# Fitting a nanobody to an OmpA-like domain

A site built from β-strands and loops poses a double chemical problem. A binder must cover nonpolar side chains closely enough to displace water, while supplying partners for the backbone groups and charges among them. Here the site belonged to an OmpA-like domain-containing protein from Rhodobacterales, and the binder was a nanobody.

Target sequence: MPTVTFVFFDDGSAELTASAEDVLKDASRYVRGYENVSIVLAAHMTKAEDLAGNKIDAARFDAVHAKLVELGVDEEKITGGPVGPIEILDTESDNGAADRRVDVGFIVTAP

Starting nanobody: QVQLQESGGGLVQPGGSLRLSCAASGTIYGLFMAGWYRQAPGKERELVASIYVNGETRYAESVEGRFTISRDNVKNTLYLQMNSLKPEDTAMYYCRDFATDSWGQGTQVTVSS

Co-folded model of the target and the binder:
């Protein structure tokens, strides 16, 4: 399992896509398989989404968090939250798609 | 449980440089995902730089090319190197550990001619 994976969202949406759900199923299996693995989430939004005023980064965090709990990940293993917009250089290639995401980071703790 | 302590702020002339540090302590720590925010008088706090578990860094357009975020896992310290400072960079700067949602107390950066 990589140290970080990503779930992506449609513009202005916090609804989980089928591919996002597949990513979260894999993440759940990994975290549930090891006592010393936990998840940190960083939920993003575009500057345009922020100007719309709907706090979509918080909604994205909530959707991913809720899905991981539904998939059997203990809430105590999930941390993080919305991180606010960041106005990224040149979004010409994907119209801000890189910022419509939640980063799913894995923290491995060991003695 | 994580405690964060910023340092390195101060008064500097336009064009100058400062290096901010954020020392971390606590039971579980590594600044796995972390960022620097700033808040200028009368403005909302904004994320200016972040670093992620895989080492990816991201920057606000207003600081790209002038600021560099980095981390030292041995010292448990997050850094922000700020070059070519402008009066617009005047703000209280805060570090945040995303994993624990912990914030430091802030360190003031003032850029004045």
């Amino acid at each position: 399992m990589p140290t970080v994976t990503f779930v992506f969202f449609d513009d202005g949406s916090a609804e989980l896509t089928a591919s996002a759900e597949d990513v979260l199923k894999d993440a759940s299996r990994y975290v549930r398989g090891y006592e010393n693995v936990s998840i940190v989430l960083a939920a993003h939004m575009t500057k345009a989404e922020d100007l719309a005023g709907n706090k979509i980064d918080a909604a994205r965090f909530d959707a991913v968090h809720a899905k991981l709990v539904e998939l059997g990940v203990d809430e105590e293993k999930i941390t993080g939250g919305p991180v606010g917009p960041i106005e990224i250089l040149d979004t010409e290639s994907d119209n801000g798609a890189a910022d419509r995401r939640v980063d799913v980071g894995f923290i491995v703790t060991a003695p | 449980q994580v405690q964060l302590q910023e340092s390195g702020g101060g008064l500097v002339q336009p064009g100058g440089s400062l290096r901010l540090s954020c020392a971390a302590s606590g039971t579980i720590y590594g600044l796995f995902m972390a960022g620097w925010y700033r808040q200028a008088p009368g403005k909302e706090r904004e994320l200016v730089a972040s670093i992620y578990v895989n080492g990816e860094t991201r920057y606000a357009e207003s600081v790209e090319g002038r600021f560099t975020i980095s981390r030292d896992n041995v010292k448990n310290t997050l850094y922000l190197q700020m070059n070519s400072l402008k009066p617009e960079d005047t703000a209280m700067y805060y570090c945040r550990d995303f994993a624990t949602d912990s914030w430091g107390q802030g360190t003031q950066v003032t850029v004045s001619s």

Every structure and every verdict on binding below came from computation, and none from experiment. Residues are numbered sequentially along each chain, not by an antibody scheme. A script chose the swaps, and each mutant was compared with the current lead, the best design up to that point.

## The binding loops and the target's strands

The first mutant combined F32L, N54W and R96E, one swap in each of the binder's variable loops, CDR1 to CDR3. Phe32 had rested against target Ile107 and Asn54 against target Val4, while Arg96 hydrogen-bonded to the backbone of target Pro82. Predicted binding was reduced. The mutant could not be placed reliably on the target. Glutamate cannot donate a hydrogen bond as arginine does, but any of the swaps might have been responsible.

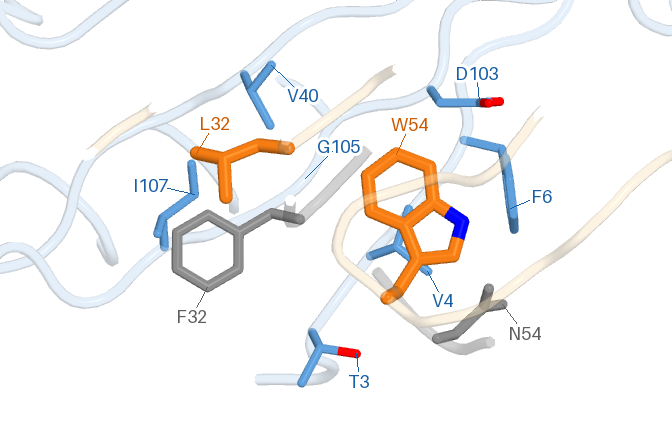
N54W and F32L are shown near target Val4, Val40 and Ile107, with old side chains gray, new ones orange and target residues blue. Here and below, any dashes link polar atoms that lie close in one sampled model; a bond that most other predictions lack is treated as absent in the text.

Y29L replaced a CDR1 tyrosine that had no lasting contact with the target. The swap was predicted to be beneficial, and this mutant became the current lead. Leu29 made no steady contact either, but the nanobody shifted. Its Phe32 gained target Val4, Val40 and Ala42, while its Met33, Tyr52 and Asn54 lost their packing against target Val40, His44 and Val4, respectively. The benefit was probably indirect, perhaps through better seating of Phe32.

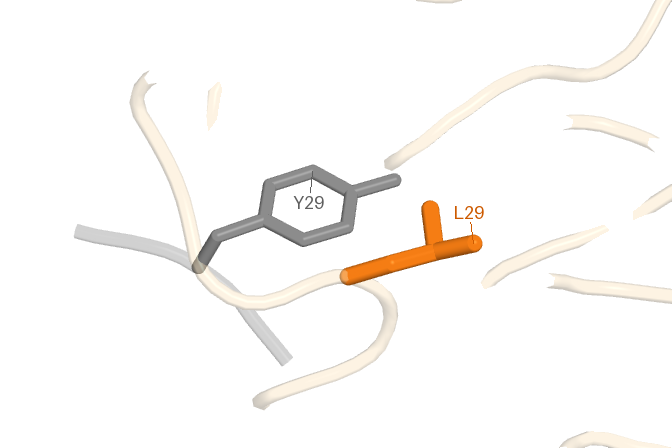
Y29L is shown with the old binder laid onto the new pose.

V53S exchanged a CDR2 valine, also without steady target contact, for a small polar residue. Predicted binding was greatly reduced, and the swap was set aside. No dependable pose emerged, and the contacts did not explain the loss.

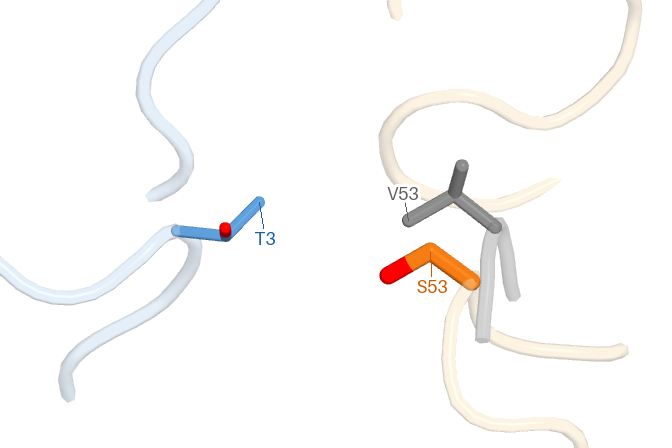
V53S is shown near target Thr3.

The next mutant joined V53S to A34V in CDR1 and N54D in CDR2. None of the old residues steadily touched the target in the current lead. This combination was predicted to bind far more tightly, and all three swaps were carried forward.

The new residues formed no steady contacts themselves. Elsewhere, binder Arg38 gained a salt bridge with target Glu87, binder Ala60 met target Ile86, and binder Glu61 hydrogen-bonded to target Ser93, although binder Tyr52 lost its bond to target His44. The swaps may have adjusted how the framework met the target's loop. Since V53S alone had been deleterious, its companions apparently changed or outweighed its effect.

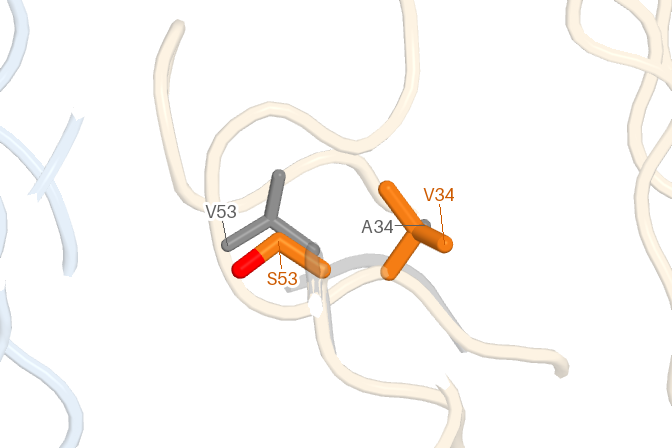
V53S and A34V are shown with no target residue close enough to draw.

## Aromatic side chains and their surroundings

Y52K in CDR2 was paired with D101L in CDR3. Binder Tyr52 had hydrogen-bonded to target Asp103, and binder Asp101 had only grazed target Thr79 and Gly80. The pair was predicted to be strongly deleterious, and the binding geometry was uncertain. Lysine might seem a natural partner for aspartate, but it lacks tyrosine's flat ring and could have been repelled by nearby target Arg101. The leucine's share remained unknown.

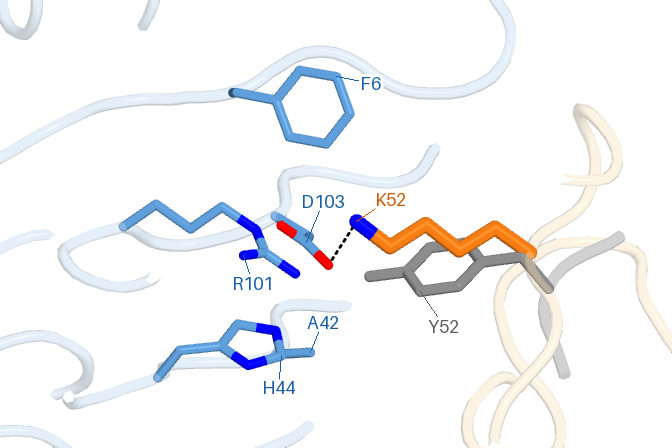
Y52K is shown with target His44, Arg101 and Asp103.

F32Y and R58P altered CDR1 and CDR2. Phe32 had covered a strand patch formed by target Val4, Val40, Leu41, Ala42, Asp103 and Gly105. Arg58 had lain against target Ile86 and formed a salt bridge with target Asp99. Predicted binding was sharply reduced, with no trustworthy pose. Proline removed a charge and would constrain the backbone, while tyrosine added a hydroxyl at a largely nonpolar patch, so either could have been costly.

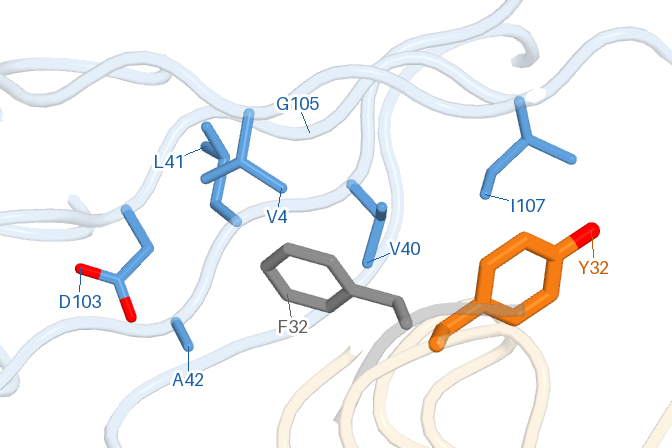
F32Y is shown near target Val40, Ala42 and Asp103, with the mutant laid onto the earlier design's pose.

F98T changed only the CDR3 phenylalanine that sat against target Ala42 and Val83. This mutant was predicted to bind much more weakly. Thr98 merely brushed target Val40, Leu41, Thr79 and Gly80, and the salt bridge from binder Arg38 to target Glu87 disappeared. Threonine was probably too small and polar to replace the ring's hydrophobic surface.

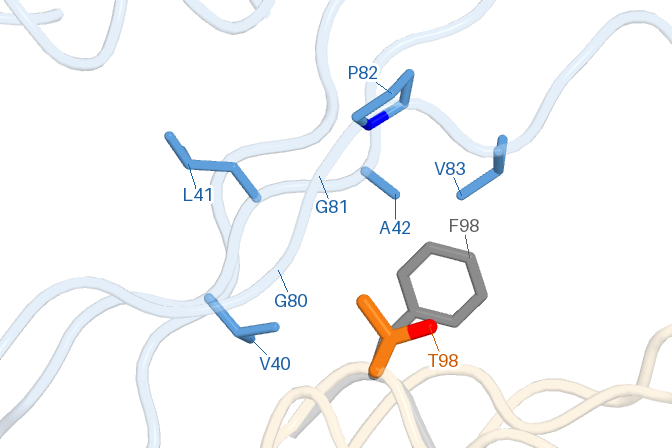
F98T is shown among target Val40, Ala42, Gly80 and Val83.

F98N and D101S replaced the same ring together with the binder aspartate at the margin of target Thr79 and Gly80. Predicted binding was again greatly reduced. The complex could not be modelled with confidence, but the result agreed with a need for nonpolar bulk at binder position 98.

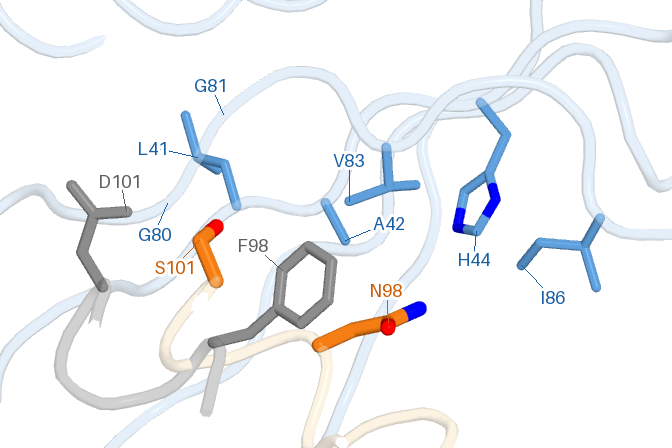
F98N and D101S are shown with target Ala42, Gly80 and Val83.

In CDR1, L31Q and M33F changed residues that touched target Ile107 and Val83, respectively. The mutant was predicted to bind more weakly, although both new side chains kept those partners. Farther away, binder residues 46 to 48 gained contacts with target Glu87, binder Arg58 left target Ile86, and binder Glu61 lost hydrogen bonds to target Leu89 and Ser93. This rearrangement may have cost more than it returned.

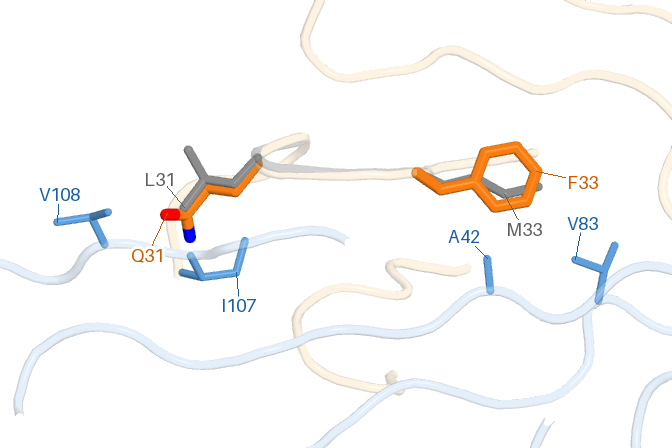
M33F and L31Q are shown with target Val83 and Ile107.

Y52E with F98N replaced both the tyrosine bonded to target Asp103 and the phenylalanine on target Ala42 and Val83. The predicted effect was strongly deleterious, and no reliable placement was found. Glutamate near target Asp103 could have added charge repulsion to the loss of packing.

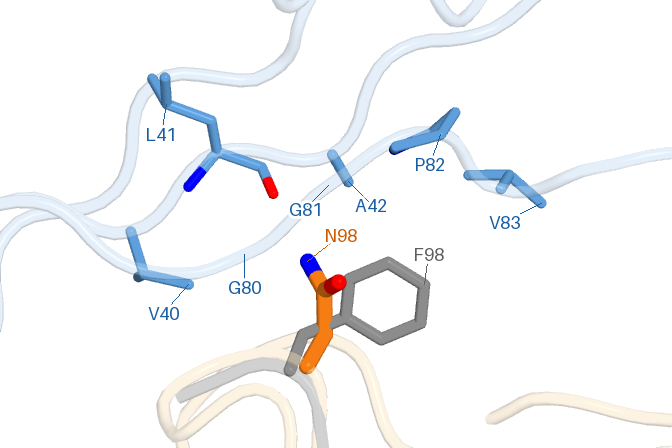
F98N is shown near target Ala42 and Val83, with the mutant laid onto the earlier design's pose.

F32L alone substituted an aliphatic side chain for the ring covering the strands around target Val40 and Ala42. Predicted binding was greatly reduced, and the pose became uncertain. Because leucine is also hydrophobic, this isolated swap suggested that the patch favored phenylalanine's size and flat shape.

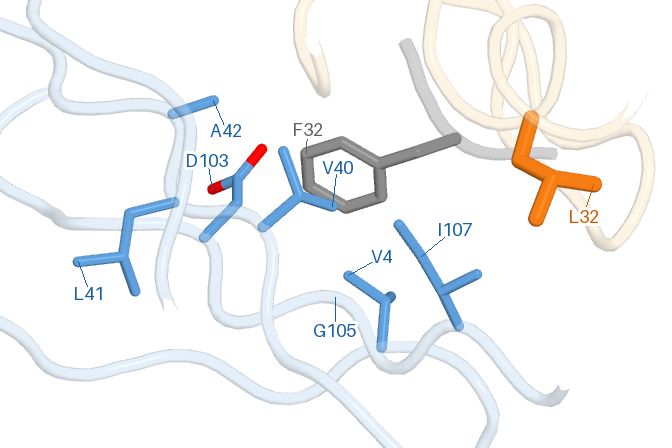
F32L is shown with target Val4, Val40, Ala42 and Gly105.

M33V and Y52K changed the methionine beside target Val83 and the tyrosine bonded to target Asp103. The resulting nanobody was predicted to bind far more weakly and had no well-defined position. Every mutant lacking Tyr52 had now fared badly, which hinted at its value, although each carried a second swap.

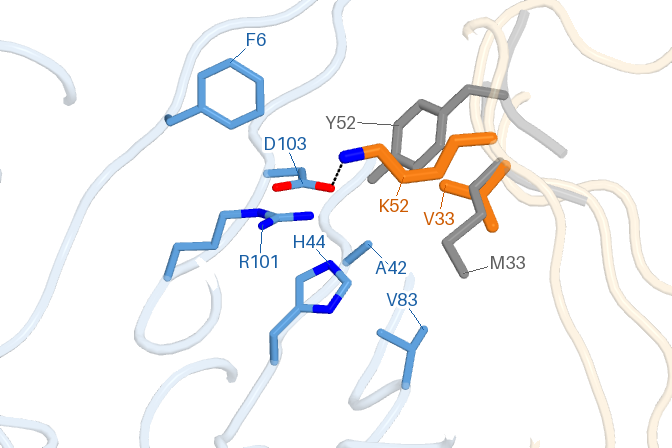
Y52K and M33V are shown with target His44, Val83 and Asp103.

F32Y, F98L and D101N were chemically modest swaps of the ring on the target's strands, the ring on target Ala42 and Val83, and the aspartate skimming target Thr79 and Gly80. Together they were predicted to be highly deleterious.

Tyr32 hydrogen-bonded to target Asp103 but retained packing only with target Val40. Leu98 touched target Val40, Ala42, Gly80 and Val83, and Asn101 remained peripheral. The binder's framework lost Tyr37's bond to the target Val83 backbone and Arg38's salt bridge. The new contacts apparently could not repay the lost ones.

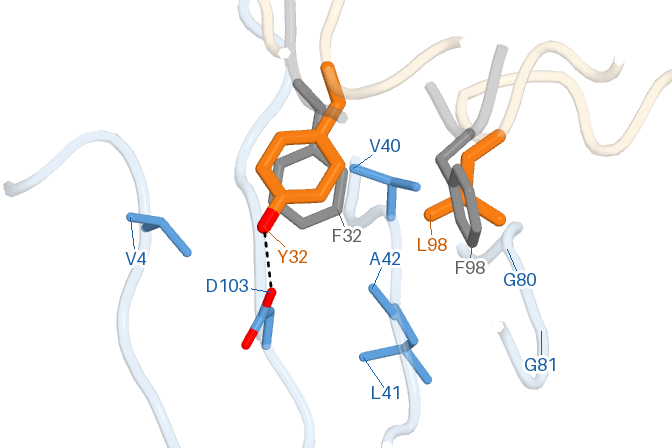
F98L and F32Y are shown with target Val40, Ala42, Gly80 and Asp103.

## Contacts along the target's loop

R58Y and A99V altered CDR2 and CDR3. Arg58 had engaged target Ile86 and Asp99, while binder Ala99 touched target Ile107 and bonded through its backbone to target Thr79. Predicted binding was much reduced. Without a dependable pose, loss of the salt bridge and crowding by the branched valine both remained possible causes.

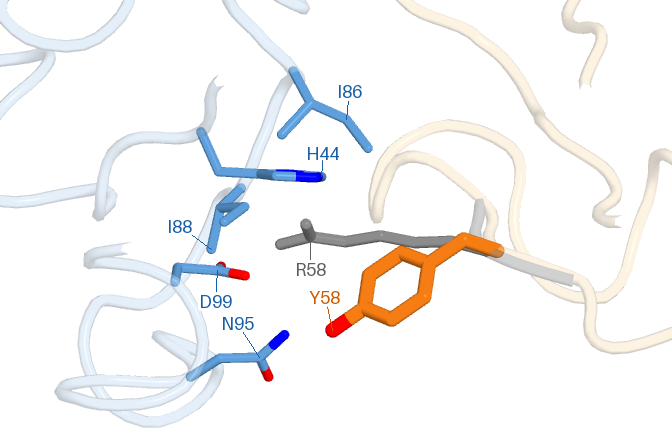
R58Y is shown near target Ile86 and Asp99, with the mutant laid onto the earlier design's pose.

L31F, R96V and F98Q replaced the leucine against target Ile107, the arginine bonded to the target Pro82 backbone, and the ring on target Ala42 and Val83. This mutant was predicted to bind much more weakly, and its placement was unresolved. Losing Phe98 might have sufficed, though valine also lacked arginine's hydrogen-bonding side chain.

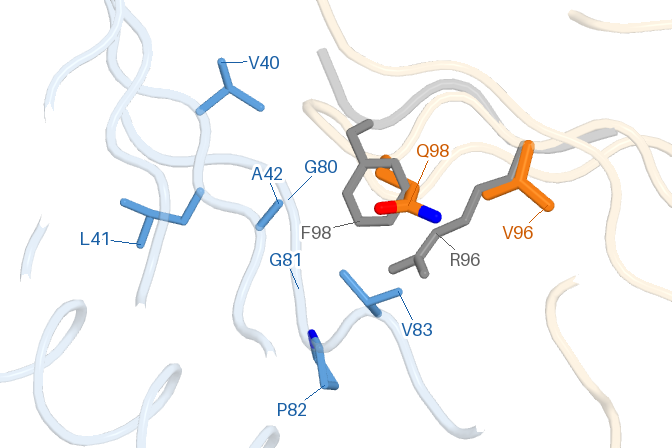
F98Q and R96V are shown near target Ala42, Pro82 and Val83, with the mutant laid onto the earlier design's pose.

T100S and D101E changed neighbors in CDR3. Thr100 had no steady target contact, and Asp101 only just reached target Thr79 and Gly80. Predicted binding was improved, and both swaps were kept. Glu101 settled against those two residues and hydrogen-bonded to the Gly80 backbone. Binder Phe98 also gained target Gly80, while binder Ala60 and Ser62 lost contact with target Ile86 and Glu87. Glutamate's extra methylene probably supplied the reach, although T100S may have contributed.

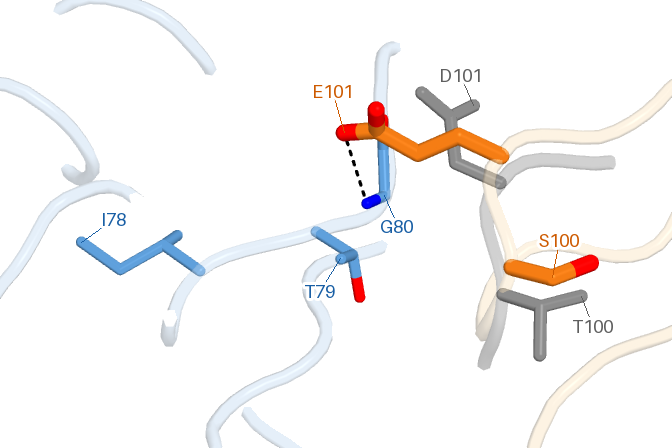
D101E and T100S are shown with target Ile78, Thr79 and Gly80.

## The whole interface

The best design carried Y29L, A34V, V53S, N54D, T100S and D101E. Its interface was modelled with confidence, and it was predicted to bind far more tightly than the starting nanobody.

Final sequence: QVQLQESGGGLVQPGGSLRLSCAASGTILGLFMVGWYRQAPGKERELVASIYSDGETRYAESVEGRFTISRDNVKNTLYLQMNSLKPEDTAMYYCRDFASESWGQGTQVTVSS

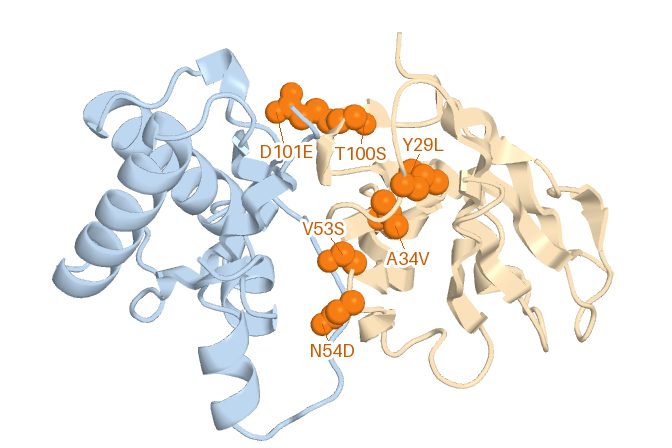
The final complex is shown with the target pale blue, the binder pale orange and the side chains that differ from the start as orange spheres.

The predictions favored a binder with phenylalanine at position 32, over the strands around target Val40 and Ala42, and at position 98, against target Ala42, Gly80 and Val83. Single swaps supported both choices. Combined swaps gave less direct support to binder Tyr52 and Arg58 as partners for target Asp103 and Asp99, and to binder Leu31 and Met33 as nonpolar cover for target Ile107 and Val83.

Along the target's loop, the favored design offered hydrogen bonds. Binder Tyr37, Arg96 and Glu101 reached the target backbone with their side chains, while binder Leu47, Glu61, Phe98 and Ala99 used their own backbones.

The changes to avoid, by these predictions, were shrinking either phenylalanine or making it polar and, less certainly, placing a charge at binder position 52 or removing binder Arg58 or Arg96. The predicted gains came from residues that had little or no target contact, though such positions were not automatically safe to change.